Q: The target is an anti-sigma factor antagonist from Nitrospirota: MQVSERQEGDATIVKLEGRFDFANRRVFKDTIDRVQSSSSQRVILDLEGVSFVDSSALGLLVIAHQQFKTRQQRLSLAHPQPYVRQVLELANVPKMIPVYSTVREAVAAAGEAMTAVR

The starting nanobody, numbered sequentially along its chain, is: QVQLVESGGGLVQPGGSLRLSCAASGSISSIDIIGWYRQAPGEQRESVASMFSSGFALYADSVKGRFTISRDNAKNTVALQMNSLKPEDTAVYYCHALIIRPDPPPQYWGQGTQVTVSS

This is the structural model for those sequences.
Amino acid sequence: MQVSERQEGDATIVKLEGRFDFANRRVFKDTIDRVQSSSSQRVILDLEGVSFVDSSALGLLVIAHQQFKTRQQRLSLAHPQPYVRQVLELANVPKMIPVYSTVREAVAAAGEAMTAVR
Amino acid sequence: QVQLVESGGGLVQPGGSLRLSCAASGSISSIDIIGWYRQAPGEQRESVASMFSSGFALYADSVKGRFTISRDNAKNTVALQMNSLKPEDTAVYYCHALIIRPDPPPQYWGQGTQVTVSS
């Protein structure tokens, strides 16, 4: 799994490419820890390049969400391909972590967190 | 194929406790997520608690701190310990299993067990 980062507005975009699975758990965890130590209040996972997820990846997303929430940072997901979108929906991930069709929508919606209770 | 059979439902007073159990059989090694949904009359079925094959558990906000999901691999069962029950917890509780694979991910449901919280 390849990981790249960019800044877009006040959001950090983390792009994942390839398989998001148990074998890649350390790459993901190290990325989240690194991004969390930055000053960015908003983190968006770009899933456009993700071809596969397993139950380990879903658990890692939930853990990452809780880690960011504890530090008053926001995690959201963007641009899942059809298979990954279906898995996220069946696992009820969207009920906890916001999921957007595009990165652009996720960046625009990141300001909506101003109405959330700290 | 996976078969799920729930047990442990019943009538309980507010503040009481119940333990639901779900016995799984068939191709259970393939299950990636197993957990509990509930449905109150006139409402949509909602997720209550789930356990991933990694051991990670996910809870609805309305039950956090009161409900605990656990797995007994020796008995091929998953349990839901429900403490500090409230009238709004009244529902039919369903065991649910998901297998993560293409075309489409298979889902399995139990028949449900009634939980009634009333004084």

A: Every structure and binding outcome here is computed rather than measured.

Q: The binder's P102, in CDR3, grazes target Y83. Would P102→M be worth keeping?

A: Not especially; predicted binding barely changes. Methionine also just grazes target Y83. The binder's I100 backbone and D103 gain contacts with that tyrosine, to no clear benefit, so proline stays.

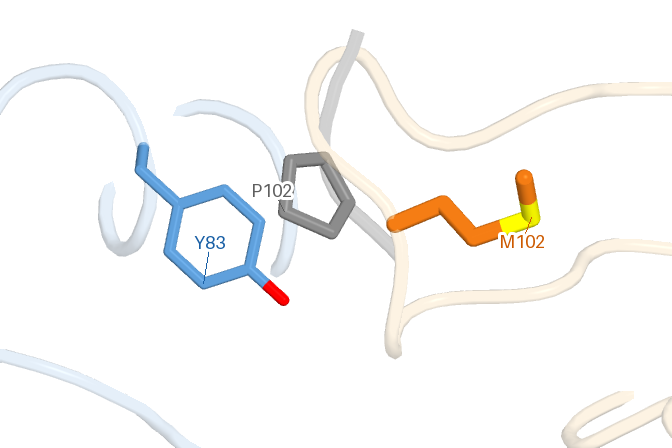
P102→M beside target Y83, with the old side chain gray, the new one orange and target residues blue. Throughout, dashed lines are the polar contacts of just the one model drawn; a bond that most other predictions lack is treated as absent in the text.

Q: The binder's F52, in CDR2, rests against target L58 and G59. Would F52→L be expected to raise or lower binding?

A: Lower it sharply, most likely. No reliable binding pose emerges, perhaps because leucine cannot cover this helical surface as a broad, flat ring does.

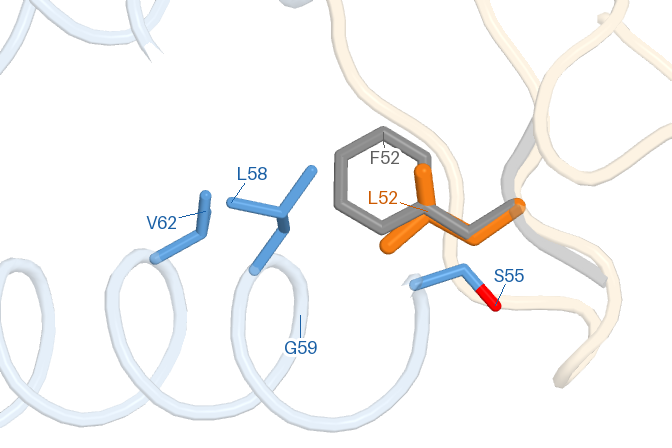
F52→L laid onto the earlier design's pose, near target S55, L58, G59 and V62.

Q: D103, in CDR3, has no consistent partner on the target. Is D103→G likely to harm binding?

A: No, it is predicted to help, and this candidate becomes the working design. Glycine only brushes target Y83, but the binder's R101 backbone now hydrogen-bonds to that tyrosine, and binder I100 and P102 meet target F52. Glycine's flexibility may let the loop settle closer.

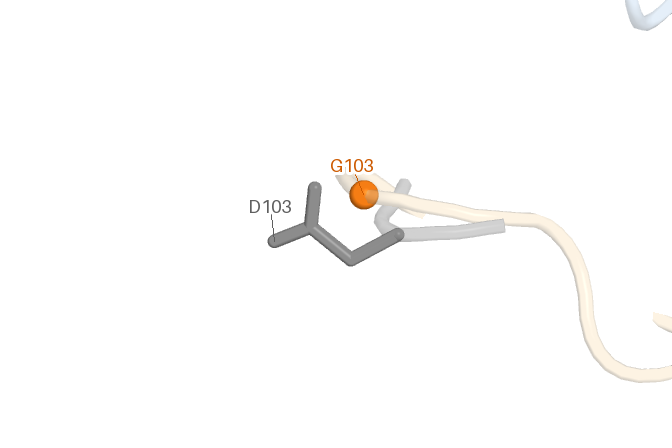
D103→G, with no target residue close enough to be drawn.

Q: Binder F52 now lies against target L58, G59 and V62. What would F52→N do to complex formation?

A: Complex formation is predicted to be strongly disfavoured. The binder has no convincing placement, and a small polar amide probably suits this nonpolar patch poorly.

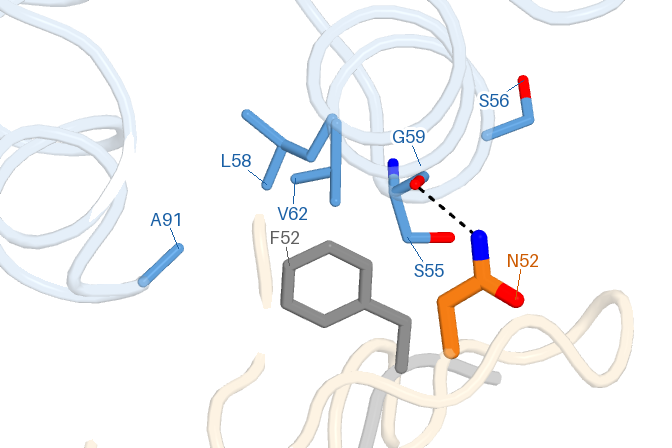
F52→N near target L58, G59 and V62.

Q: F56, in CDR2, touches target V62 and Q66. If F56→V were adopted, would it be worth keeping?

A: Yes, predicted binding improves, and it is carried forward. Valine sits against target G59, V62 and I63. Its compact, branched side chain may fit better where glycine leaves a hollow on the helix.

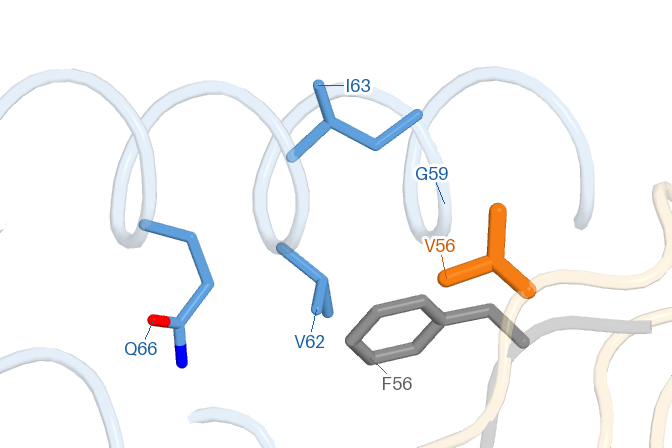
F56→V with target G59, V62, I63 and Q66.

Q: P105, in CDR3, leans on target Q86 and L90. Relative to the working design, would P105→A raise or lower binding?

A: Lower it, by the prediction. Alanine keeps only a glancing contact with target L90, so the proline ring probably supplies useful packing and perhaps steadies the loop.

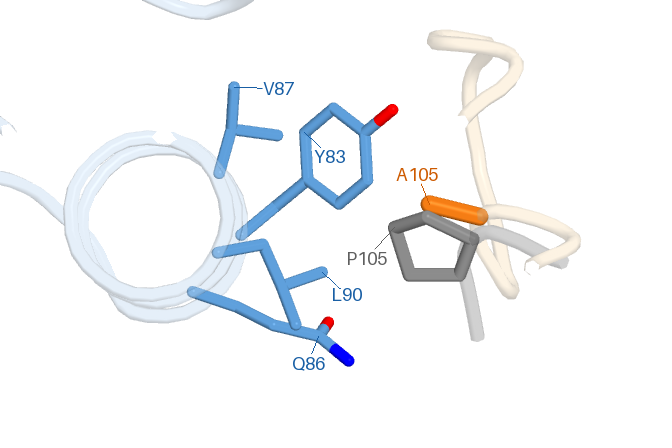
P105→A with target Y83, Q86, V87 and L90.

Q: Its neighbour P104 skims target Q86. Is P104→R likely to be harmful?

A: No, it is predicted to be neutral, and the working design is unchanged. Arginine skims the same residue, suggesting a tolerant position at the edge of the interface.

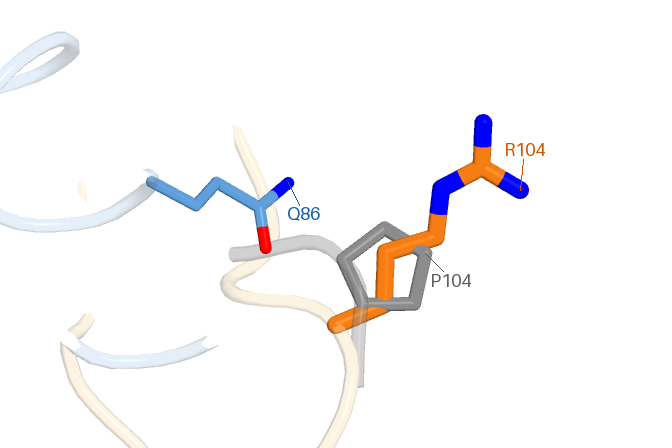
P104→R beside target Q86.

Q: In CDR2, S53 hydrogen-bonds to target S55, and S54 grazes target S55 and G59. Binder P105 contacts target Q86 and L90. What is the forecast for S53→E, S54→T and P105→Y together?

A: Complex formation is predicted to be heavily disfavoured. Glutamate keeps the hydrogen bond and threonine meets target S56. Tyrosine spreads over target Y83, Q86, V87 and L90, hydrogen-bonding to the Y83 backbone. These contacts do not explain the decline, and no single substitution can be blamed.

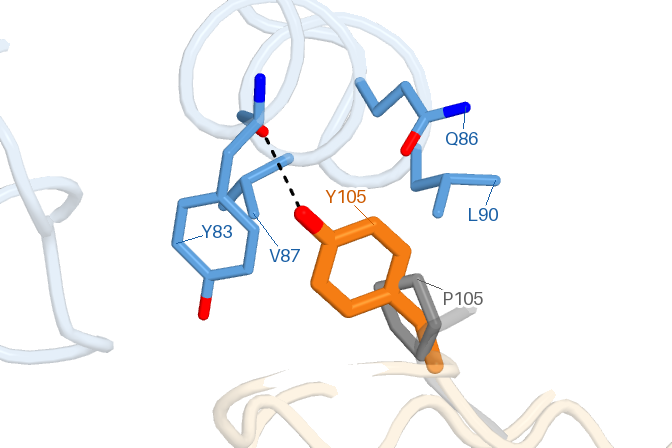
P105→Y with target Y83, Q86, V87 and L90.

Q: The binder's L58, in CDR2, touches target N92 and M96. Would L58→F be worth adopting?

A: No, predicted binding declines. Phenylalanine retains only target M96, and the binder's framework S47 loses its hydrogen bond to target N92. The larger ring may disturb the fit around that asparagine.

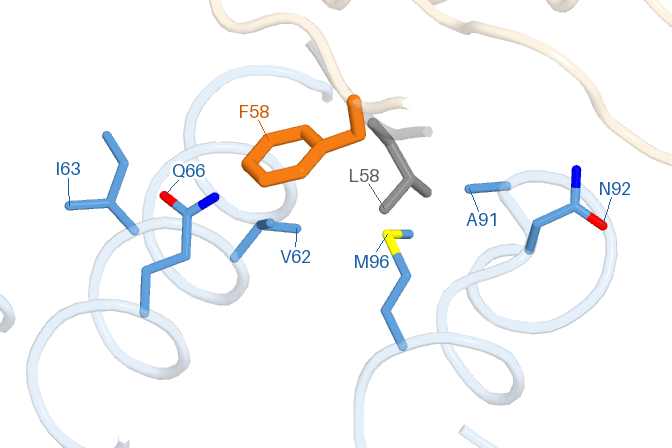
L58→F near target V62, A91, N92 and M96.

Q: I100, in CDR3, nestles among target F52, D54, S55 and V87. Should I100→F raise or lower binding?

A: It is expected to lower it. The ring keeps the other partners but trades target F52 for target L58, suggesting that its shape fits this site less well.

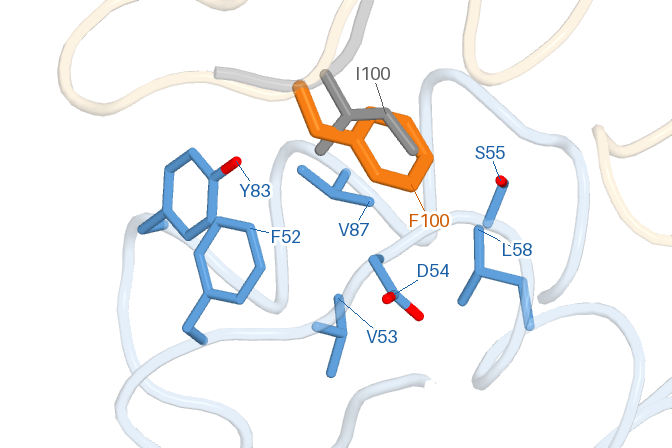
I100→F with target F52, D54, S55, L58 and V87.

Q: D32, in CDR1, touches and hydrogen-bonds to target S55. Binder F52 covers target L58, G59 and V62, while binder G103 brushes target Y83 and Q86. Are D32→P, F52→M and G103→S together likely to be harmful?

A: Yes, they are predicted to be. Proline hydrogen-bonds to target S55 through its backbone, serine rests on target Y83, and binder L98 gains target A91, but methionine holds only target L58. Losing the aromatic ring is a plausible cause, though this candidate does not isolate it.

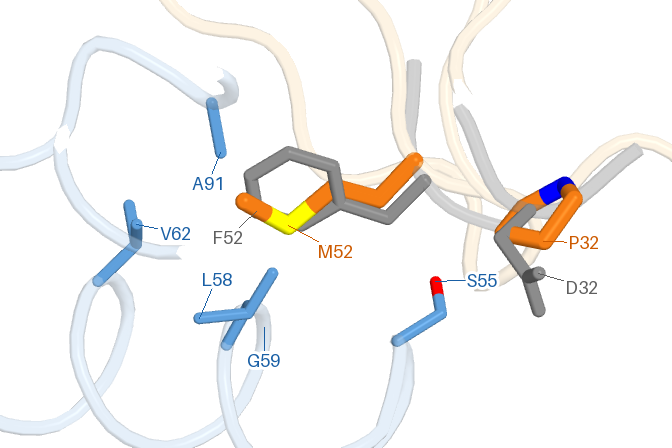
F52→M and D32→P with target S55, L58, G59 and V62.

Q: With binder F52 still on target L58, G59 and V62, how would F52→H affect complex formation?

A: It is predicted to be strongly disfavoured. Histidine contacts only target L58, and binder V56 loses target G59. A ring alone seems insufficient when it is smaller and more polar.

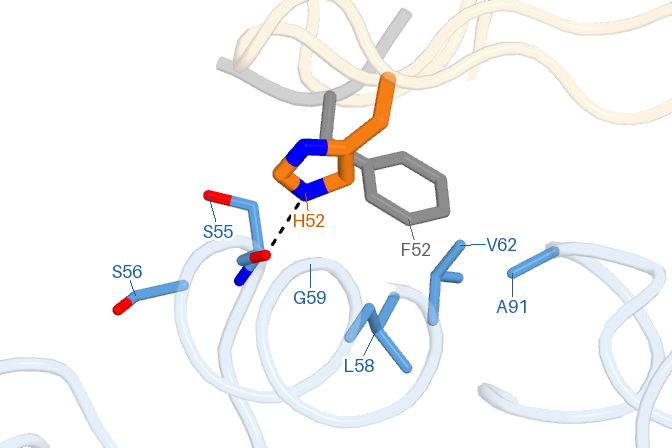
F52→H near target L58, G59 and V62.

Q: Binder I100 still contacts target F52, D54, S55 and V87. Would I100→V be worth keeping?

A: No, modelled binding declines. Valine retains target D54 and V87 but loses the other two, probably for lack of reach. Both the larger and the smaller replacement give up target F52.

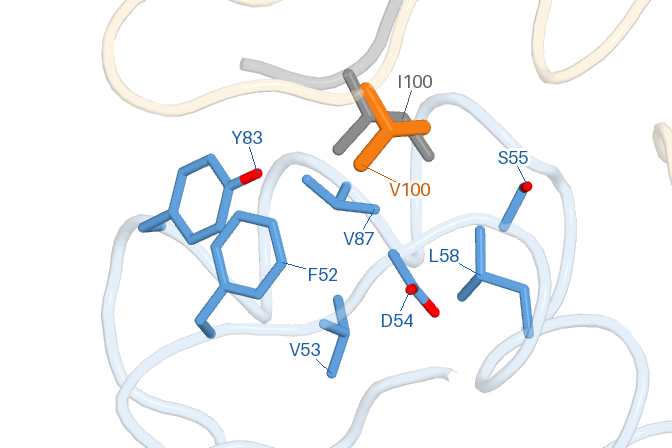
I100→V with target F52, D54, S55 and V87.

Q: Binder S54 lightly touches target S55 and G59, A57 in CDR2 grazes target V62, and binder P104 skims target Q86. Would S54→T, A57→L and P104→R together raise or lower predicted binding?

A: Raise it, most likely, and all three enter the working design. Threonine settles against target S56, while leucine and arginine keep the faint contacts of their predecessors. Binder P105 loses its packing against target Q86. Threonine's extra methyl may help, and P104→R was neutral alone, but the credit cannot be assigned.

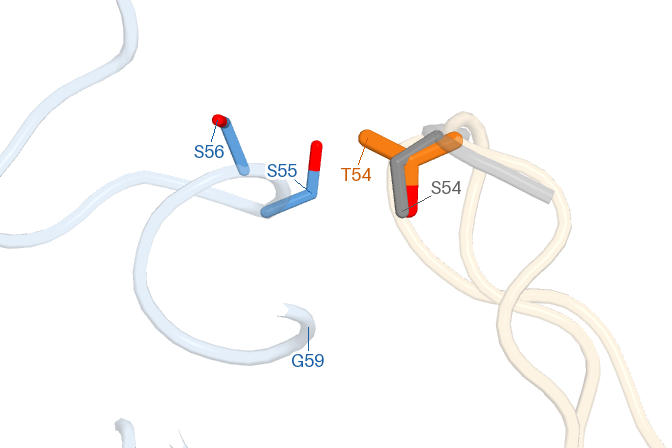
S54→T with target S55, S56 and G59.

Q: Binder D32 sits against target S55 and hydrogen-bonds to it. Is D32→Y likely to harm binding?

A: No, it is predicted to be neutral, and aspartate stays. Tyrosine contacts target V62 and M96 and hydrogen-bonds to the backbone of target A91. The binder adopts a different pose, however, so this says little about tyrosine in the original arrangement.

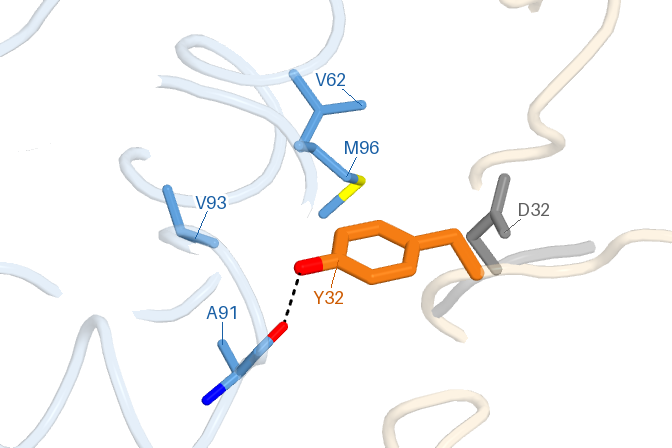
D32→Y with the old binder laid onto the new pose, near target V62, A91, V93 and M96.

Q: I33, in CDR1, meets target A91, binder T54 meets target S56, and binder G103 brushes target Y83 and Q86. What is expected of I33→L, T54→I and G103→S together?

A: Complex formation is predicted to be greatly disfavoured. Leucine keeps target A91, isoleucine touches target S56 and G59, and serine grazes target Y83. Elsewhere, framework Y37 loses its hydrogen bond to target N92, and binder I100 loses target F52. These indirect losses may matter, but cannot be traced to one substitution.

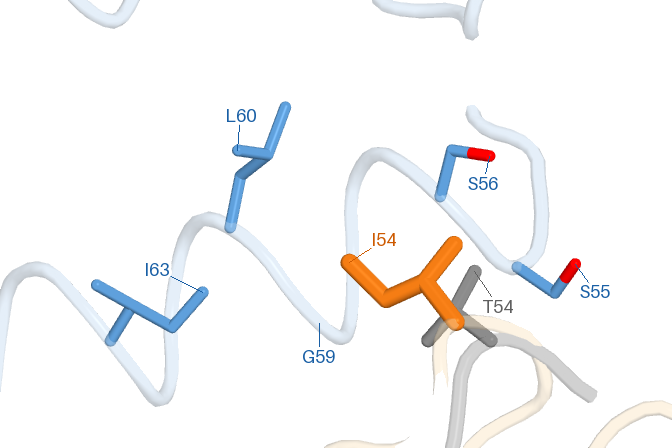
T54→I near target S55, S56 and G59.

Q: Binder F52 covers target L58, G59 and V62, binder V56 contacts target G59, V62 and I63, and L98 in CDR3 meets target L90. Would F52→I, V56→A and L98→F be worth keeping together?

A: No, predicted binding falls steeply. Isoleucine touches target S55 and L58, and alanine keeps only target V62. The new phenylalanine adds target A91, and binder L58 gains target V62. Thinner packing around target G59 may outweigh those gains, though the effects are not separated.

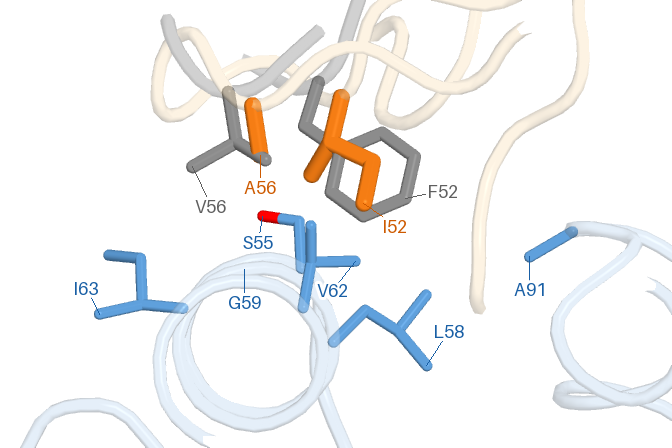
F52→I and V56→A with target L58, G59, V62 and I63.

Q: Which design is best overall?

A: The one carrying S54→T, F56→V, A57→L, D103→G and P104→R. It is predicted to bind far better than the start, with a confidently modelled interface: QVQLVESGGGLVQPGGSLRLSCAASGSISSIDIIGWYRQAPGEQRESVASMFSTGVLLYADSVKGRFTISRDNAKNTVALQMNSLKPEDTAVYYCHALIIRPGRPPQYWGQGTQVTVSS

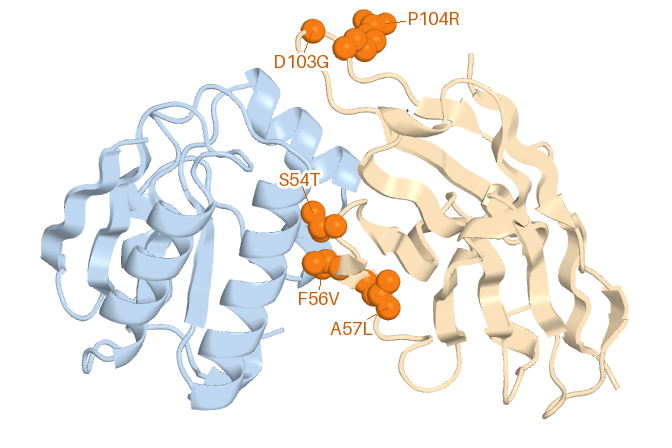
The whole final complex, with the target pale blue, the binder pale orange and side chains that differ from the start as orange spheres.

Q: What does this target want from a binder?

A: The predictions favour closely fitted nonpolar side chains. In CDR2, that means phenylalanine at 52 over target L58, G59 and V62, compact valine at 56 beside it, and leucine at 58 against target N92 and M96. In CDR3, they favour isoleucine at 100 between target F52 and V87, proline at 105 against target Y83 and L90, and glycine at 103, which may help the loop settle.

Around this core, the modelled interface has hydrogen bonds from binder D32 and S53 to target S55, from binder Y37 and S47 to target N92, and from the binder's R101 backbone to target Y83. Binder positions 102 and 104 tolerate the substitutions tried.

The predictions argue against replacing binder F52, resizing I100, enlarging L58 or trimming P105. They seem to reward a side chain that fits its site over one that simply touches more of the target.